Target, a dehydratase from an unclassified Nocardioides: MIAADLAPGAVLSLECPTITRTALALYAGASGDHNPVHIDIDACRAVGIDDVFAHGMLSMAYLGRLLTDSFPQQSVRSFEVRFTAITPVNASPTCHATVTDVEDGHAHLDLSVQLPDGTETLRGRAVVSLP

Starting binder, a nanobody (VHH): DVQLQESGGGLVQAGGSLRLSCAASGSDLSKVQSGWWRQAPGKEREFVARISKDGIKLLADSVKGRFTISIDSAENTLALQMNRLKPEDTAVYYCFAEDGTEYWGQGTQVTVSS

Co-folded model of the target and the binder:
């Protein structure tokens, strides 16, 4: 029932897990991005930043999860994002994918990640093939 | 045997709110896809909203920003919160669930007066 459900204007959404300090520590180890601004509050404060904040790639990973939990992974034809704001520690972001067009068996999606206060932290586009 | 029973329909003034519920038996809603379709008089059945077992929600353009879908896992009920209702939302609302087989409720009437 993909075409009937996935019409232009429809919105897919996923509430992301809270990005805890533990989550950032585990992600730093797994990703190899050990930049202290994601891990060490003292390092942040030494450069005038109040607290640690999430790796941009972690937020991108959650947006990718929205797509791969919604569509078979091989159906995702393109996926591109840009970062538009910092994701603070302990944030609970929400991922969105809005269908802008359905053409020739492909859905075109506008992507975003937003914080509860409405701040957009990621913006992007994806194209997925439909069965 | 899976059964779905809708409740919460009724008559409401435009701009008002209603909350529909769908009680499920014979199926755990947290492990299936479930949602709402509606049918207005003389029209085809229209998709409204669904939620996947992974918590991914899909809302139709006609209701996004106004309707919210959720599952209460403890009560095994699906809910549709409908805010800022318009006369064009008038329809019979059907709960559905899918695990490879589609299951449908009997429907509940929502009437929005101008």
């Amino acid at each position: 029932m993909i075409a009937a459900d996935l019409a232009p204007g429809a919105v897919l959404s996923l509430e992301c897990p809270t990005i805890t300090r533990t989550a950032l520590a585990l992600y730093a180890g797994a990703s190899g991005d050990h930049n202290p601004v994601h891990i060490d509050i003292d390092a942040c404060r030494a450069v005038g930043i109040d607290d640690v904040f999430a790796h941009g790639m972690l937020s991108m990973a959650y947006l990718g999860r929205l797509l791969t939990d919604s569509f078979p992974q091989q159906s995702v034809r393109s996926f591109e994002v840009r970062f538009t704001a910092i994701t603070p520690v302990n944030a609970s972001p929400t991922c969105h994918a809005t269908v802008t067009d359905v053409e020739d068996g492909h859905a075109h999606l506008d992507l975003s990640v937003q914080l509860p206060d409405g701040t957009e932290t990621l913006r992007g586009r994806a194209v997925v093939s439909l069965p | 045997d899976v059964q779905l029973q809708e409740s919460g329909g009724g008559l409401v003034q435009a701009g008002g709110s209603l909350r529909l519920s769908c009680a499920a038996s014979g199926s755990d809603l947290s492990k299936v896809q479930s949602g709402w379709w509606r049918q207005a008089p003389g029209k085809e059945r229209e998709f409204v909203a669904r939620i996947s077992k992974d918590g991914i929600k899909l809302l139709a353009d006609s209701v996004k920003g106004r309707f919210t879908i959720s599952i209460d896992s403890a009560e095994n009920t699906l809910a549709l919160q409908m805010n800022r209702l318009k006369p064009e939302d008038t329809a019979v609302y059907y709960c559905f669930a899918e695990d490879g087989t589609e299951y449908w409720g009997q429907g509940t009437q929502v009437t929005v007066s101008s």

The site covers the target's N-terminal stretch, the strand from G9 to E15, and the helical residues L66, D69 and S70. The nanobody's CDR2 pairs with that strand through backbone hydrogen bonds, from K57 to target S13 and from L59 to target V11. In the framework, F47 rests on target D5, while D61 and K64 meet target G9.

Numbering is sequential along each chain and follows no antibody scheme. All structures and outcomes here are computed, not measured. Each trial is compared with the baseline, the best design so far.

## Trial 1: L58Y/E102V

L58Y/E102V ranks far worse than the starting design. L58, in CDR2, nestles among target D5, L6, A10, V11 and L12, whereas E102, in CDR3, has no stable contact. The variant cannot be placed reliably. Tyrosine may be too bulky for leucine's niche, though the two substitutions are not separated.

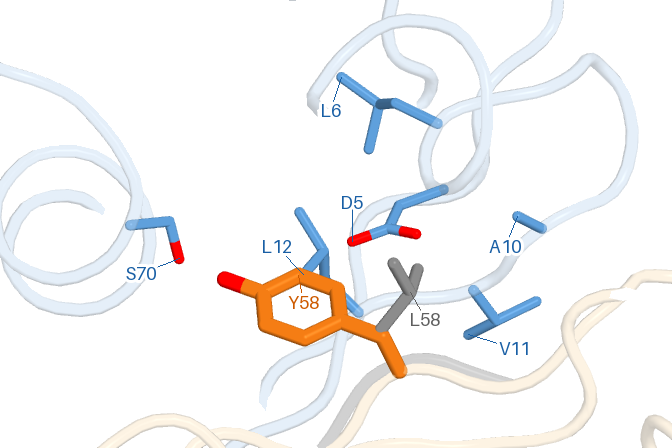
L58Y is overlaid on the baseline pose near target D5, L6, A10 and L12, with the old side chain gray, the new one orange and target residues blue. These views use one predicted model apiece and draw its polar contacts as dashes; the text counts only contacts that most of the models share.

## Trial 2: I56V

I56V, in CDR2, scores below the baseline. Isoleucine touches target L14, L66 and D69; valine keeps the two leucines and trades D69 for L12. One carbon shorter, it probably fills this largely hydrophobic patch less completely in this design.

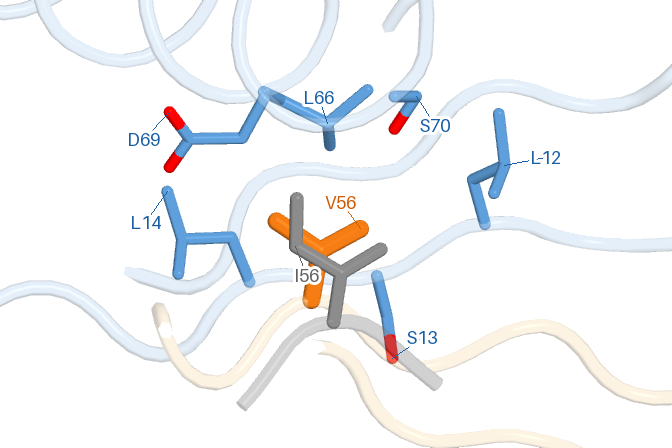
I56V is shown with target L12, L14, L66 and D69.

## Trial 3: G55N/L58I

G55N/L58I is predicted to weaken binding greatly. G55, in CDR2, only grazes target S13 and L14, and the variant has no dependable pose. Isoleucine branches nearer the backbone than leucine and may fit poorly against target L6 and L12, or the loop may need glycine's flexibility.

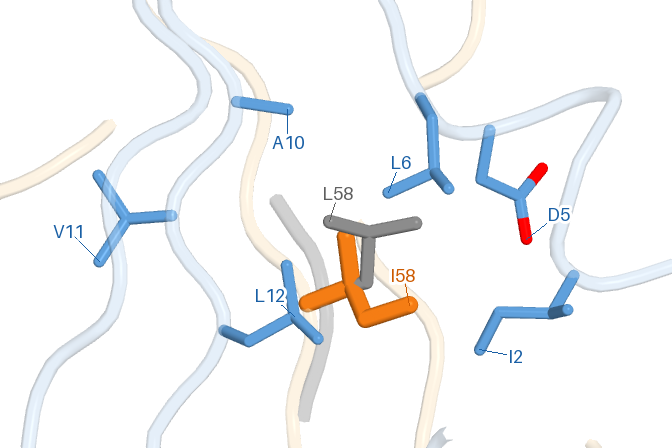
L58I appears among target D5, L6, A10 and L12.

## Trial 4: I56S

With I56S, the design scores far below the baseline. No convincing complex emerges. Small, polar serine presumably cannot replace isoleucine's hydrophobic contact with target L14 and L66, which would explain why it costs more than valine.

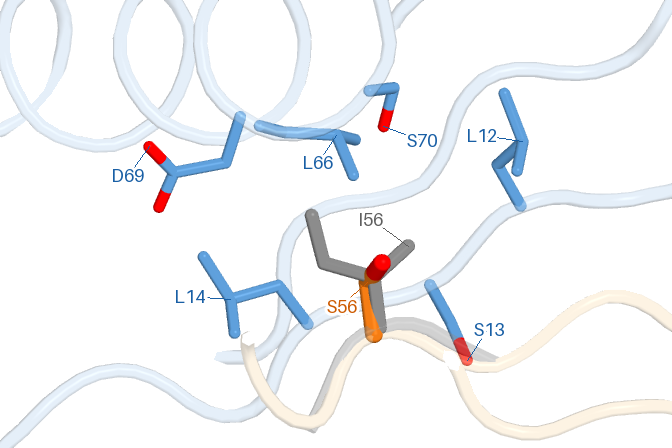
I56S is overlaid on the baseline pose beside target L14, L66 and D69.

## Trial 5: L58K/E102A

L58K/E102A ranks far worse, and its placement is uncertain. Lysine would bring a charge among target L6, A10 and L12, where shedding water is likely to be costly. E102 has no regular partner, but its replacement could also contribute.

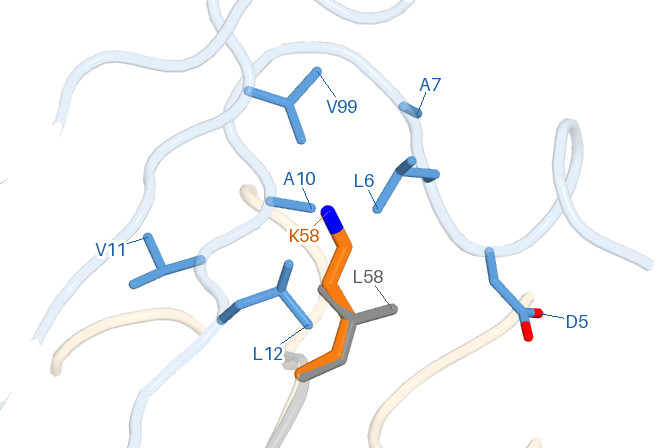
L58K is laid onto the baseline pose near target L6, A10 and L12.

## Trial 6: I56V/L58M

Combining I56V/L58M is predicted to weaken binding sharply. Both side chains stay hydrophobic, yet the variant finds no reliable pose. Valine alone costs less, suggesting that flexible methionine adds to the loss by matching the surface around target L6 and A10 poorly.

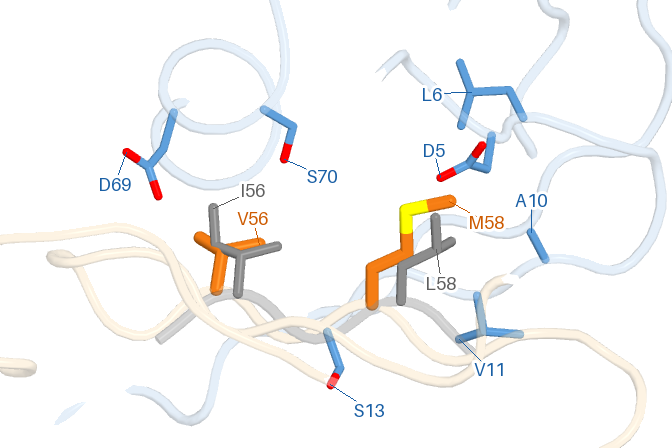
I56V/L58M is shown with target L6, A10, V11 and D69.

## Trial 7: S52N

S52N ranks better and becomes the baseline. Serine at this CDR2 position has no lasting contact, whereas asparagine hydrogen-bonds to the backbone of target D69. Binder I56 also gains contact with target L12. The amide's longer reach probably supplies an anchor that serine cannot.

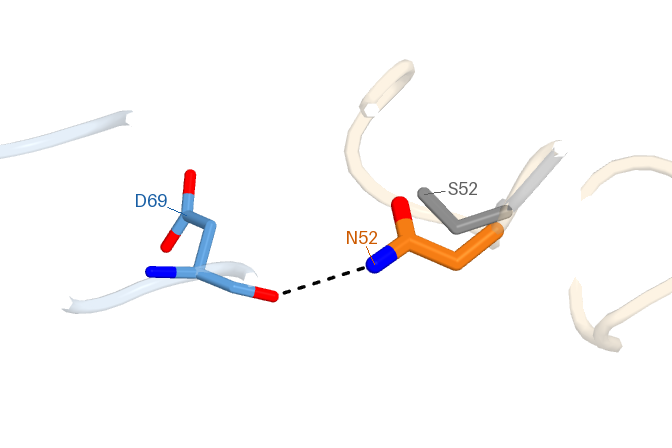
S52N is shown beside target D69.

## Trial 8: L58P

L58P scores far below the new baseline, with no trustworthy pose. Proline likely gives up leucine's packing against target L6 and L12. Its ring may also distort the backbone between binder K57 and L59, the residues that pair with the target strand.

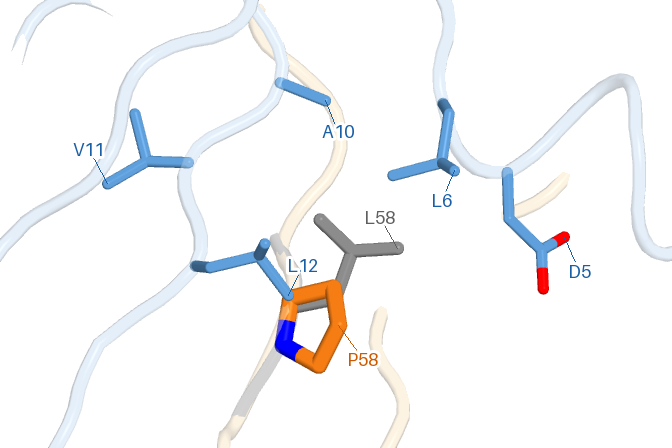
L58P is overlaid on the baseline pose among target L6, A10, V11 and L12.

## Trial 9: R50G

R50G is predicted to weaken binding severely. R50, in CDR2, forms a salt bridge with target D5, and the glycine variant cannot be positioned with confidence. Losing that charge pair is a likely cause, although glycine may also loosen the binder's backbone.

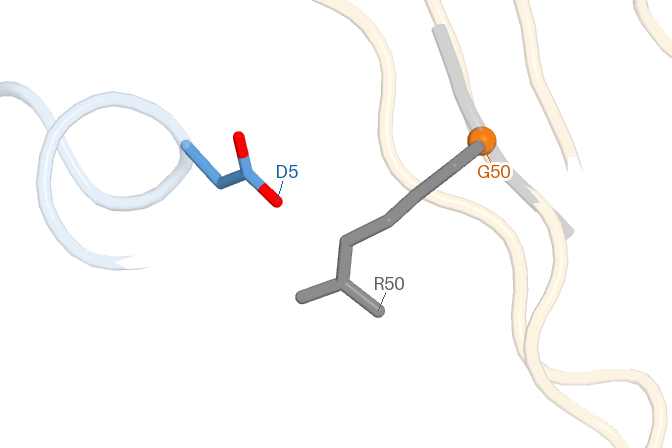
R50G is laid onto the baseline pose opposite target D5.

## Trial 10: D54Y/I56V

D54Y/I56V scores above the baseline, and both substitutions are carried forward. D54, in CDR2, puts a negative charge against target D69; tyrosine keeps the contact without the like charge. V56 retains isoleucine's contacts with target L12, L14, L66 and D69, while binder K57 loses a salt bridge to target E15.

Relief of repulsion is a plausible explanation, since I56V alone scores lower in trial 2. That comparison predates N52, however, and D54Y is not tested alone.

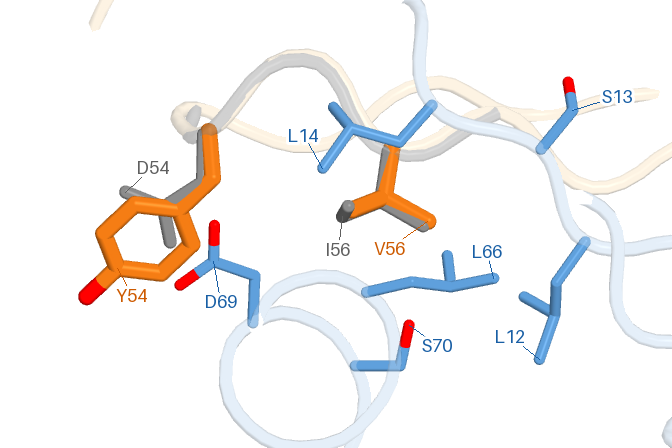
D54Y/I56V appears with target L12, L14, L66 and D69.

## Trial 11: S30T/Q33D

The CDR1 pair S30T/Q33D is predicted to strengthen binding and joins the baseline. Position 30 has no consistent contact before or after. Q33 skims target I2, and D33 skims M1 and I2.

The clearer change is elsewhere: binder R50, N52 and V56 all gain packing against target I2. The benefit may therefore be indirect, a better seating of the target's N-terminus, and neither substitution can claim it alone.

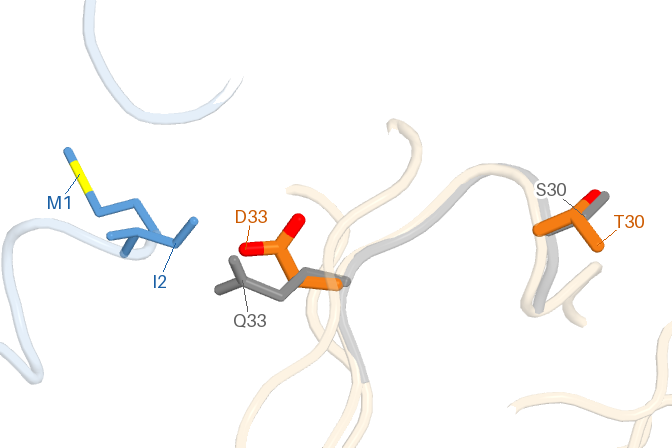
S30T/Q33D is shown with target M1 and I2.

## Trial 12: D33M/N52L

D33M/N52L ranks far worse. M33, like aspartate, only brushes target M1 and I2. L52 lies against target I2 and S70, but its side chain cannot make asparagine's hydrogen bond to D69. Binder R50 loses target M1 and I2, and V56 trades I2 for L12. Added hydrophobicity apparently does not compensate for these losses.

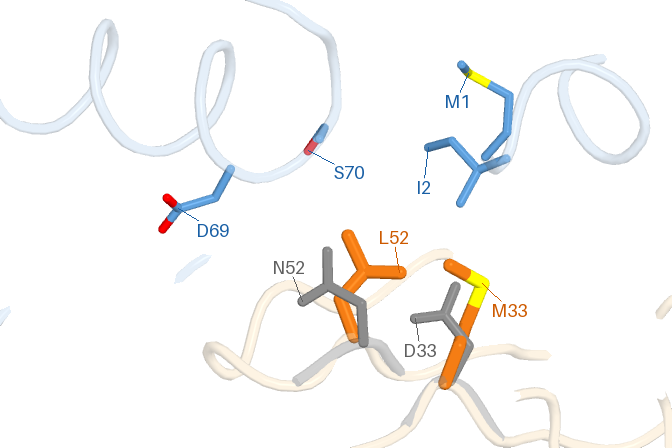
D33M/N52L appears with target M1, I2, D69 and S70.

## Trial 13: D33Y/Y54W

With D33Y/Y54W, the design scores far below the baseline. W54 still rests on target D69, while Y33 has no stable contact. Binder L58 gains target V11, but N52 loses I2 and V56 loses both I2 and D69. Either larger side chain may be unsettling CDR2.

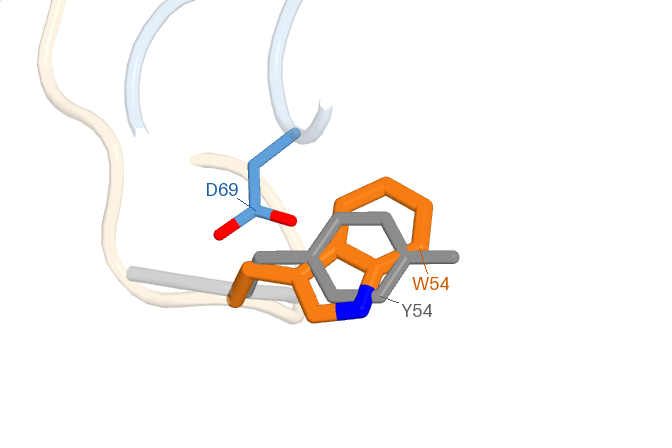
Y54W is shown beside target D69.

## Trial 14: D33S/R50K

D33S/R50K is predicted to weaken binding. Lysine preserves the salt bridge to target D5 but lacks arginine's packing against M1 and I2. S33 makes no regular contact, and although binder V56 gains target L12, E98 in CDR3 loses its hydrogen bond to the backbone of target M1. Arginine's broad guanidinium group may offer more than charge, but D33S could also explain the loss.

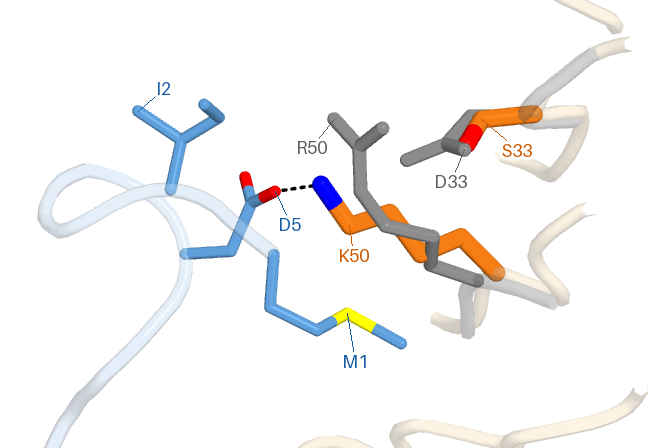
D33S/R50K is shown with target M1, I2 and D5.

## Trial 15: D33E/E98Y

D33E/E98Y ranks worse. E33 keeps the negative charge but grazes only target M1. Y98 gives up glutamate's hydrogen bond to M1 without finding another partner, and binder N52 and V56 lose target I2. New packing between binder R50 and target D5 seems insufficient to compensate.

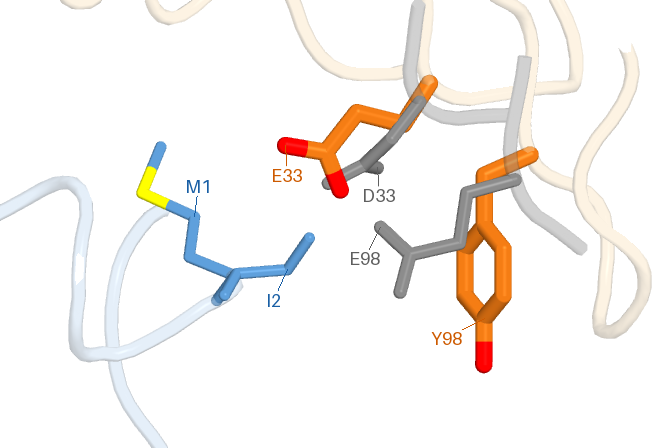
D33E/E98Y appears with target M1 and I2.

## Trial 16: E98Y

On its own, E98Y scores below the baseline. The hydrogen bond to target M1 again disappears, as do the contacts of binder N52 and V56 with target I2, though V56 gains L12. These losses therefore do not require D33E. Glutamate probably helps hold the target's N-terminus where CDR2 can reach it.

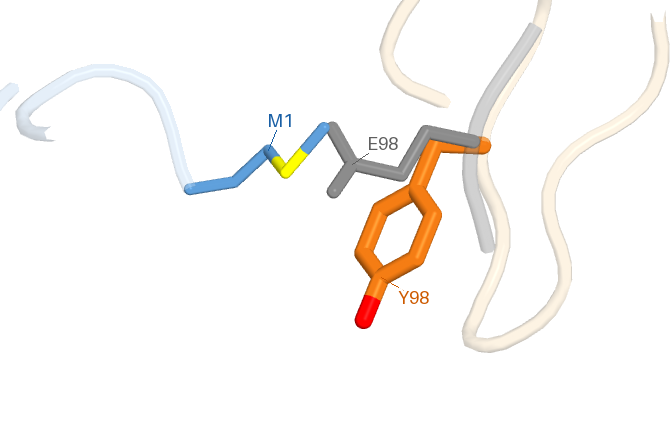
E98Y is shown with target M1.

## Trial 17: Y54R/L58R

Y54R/L58R ranks far worse. R54 touches target D69 without forming a salt bridge. R58 hydrogen-bonds to the backbone of target D5 and still meets L12, but loses L6 and A10. Binder K57 regains its salt bridge to target E15, while F47 loses D5, and R50 and N52 lose I2. The new polar contacts seem a poor exchange for the lost packing.

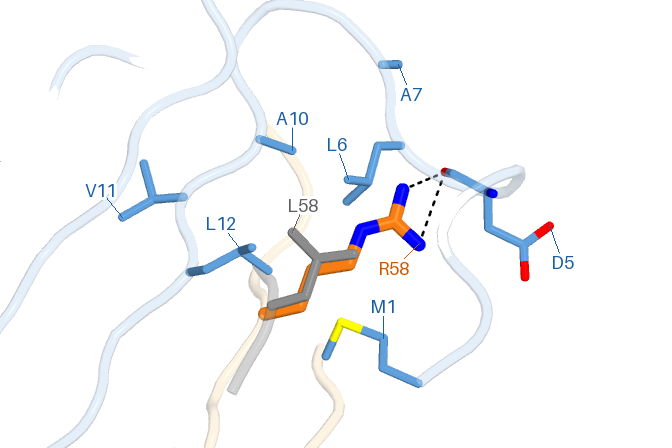
L58R appears among target D5, L6, A10 and L12.

## The resulting design

The best design carries S30T/Q33D/S52N/D54Y/I56V, from trials 7, 10 and 11. It ranks far better than the start, and its interface is predicted with confidence.

Final sequence: DVQLQESGGGLVQAGGSLRLSCAASGSDLTKVDSGWWRQAPGKEREFVARINKYGVKLLADSVKGRFTISIDSAENTLALQMNRLKPEDTAVYYCFAEDGTEYWGQGTQVTVSS

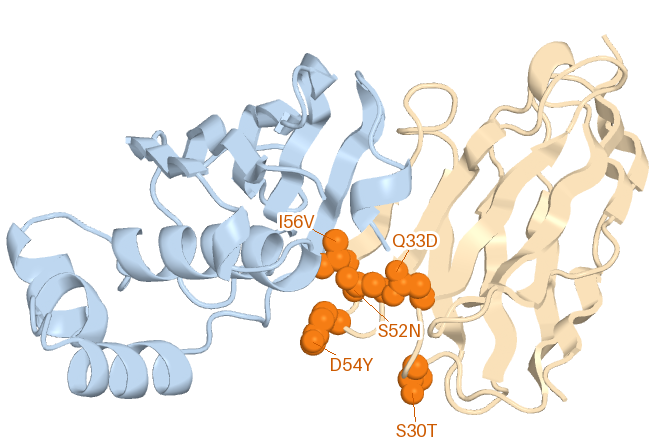
The final complex shows the target in pale blue and the binder in pale orange, with side chains that differ from the start as orange spheres.

The predictions favor a binder that pairs its backbone at 57 and 59 with the target strand and sets aliphatic side chains alongside. Leucine is preferred at 58: every variant replacing it ranks far worse, although only proline is tested alone. Position 56 suits isoleucine, or valine in the company of N52 and Y54.

Around this core, they favor binder R50 for its salt bridge to target D5, N52 for its hydrogen bond to the backbone of target D69, and E98 for its bond to the backbone of target M1. Neutral Y54 and the T30/D33 pair are favored too, though only as parts of combined substitutions.

They argue against serine at 56, against charge, bulk or proline at 58, and against changes that draw CDR2 away from target I2.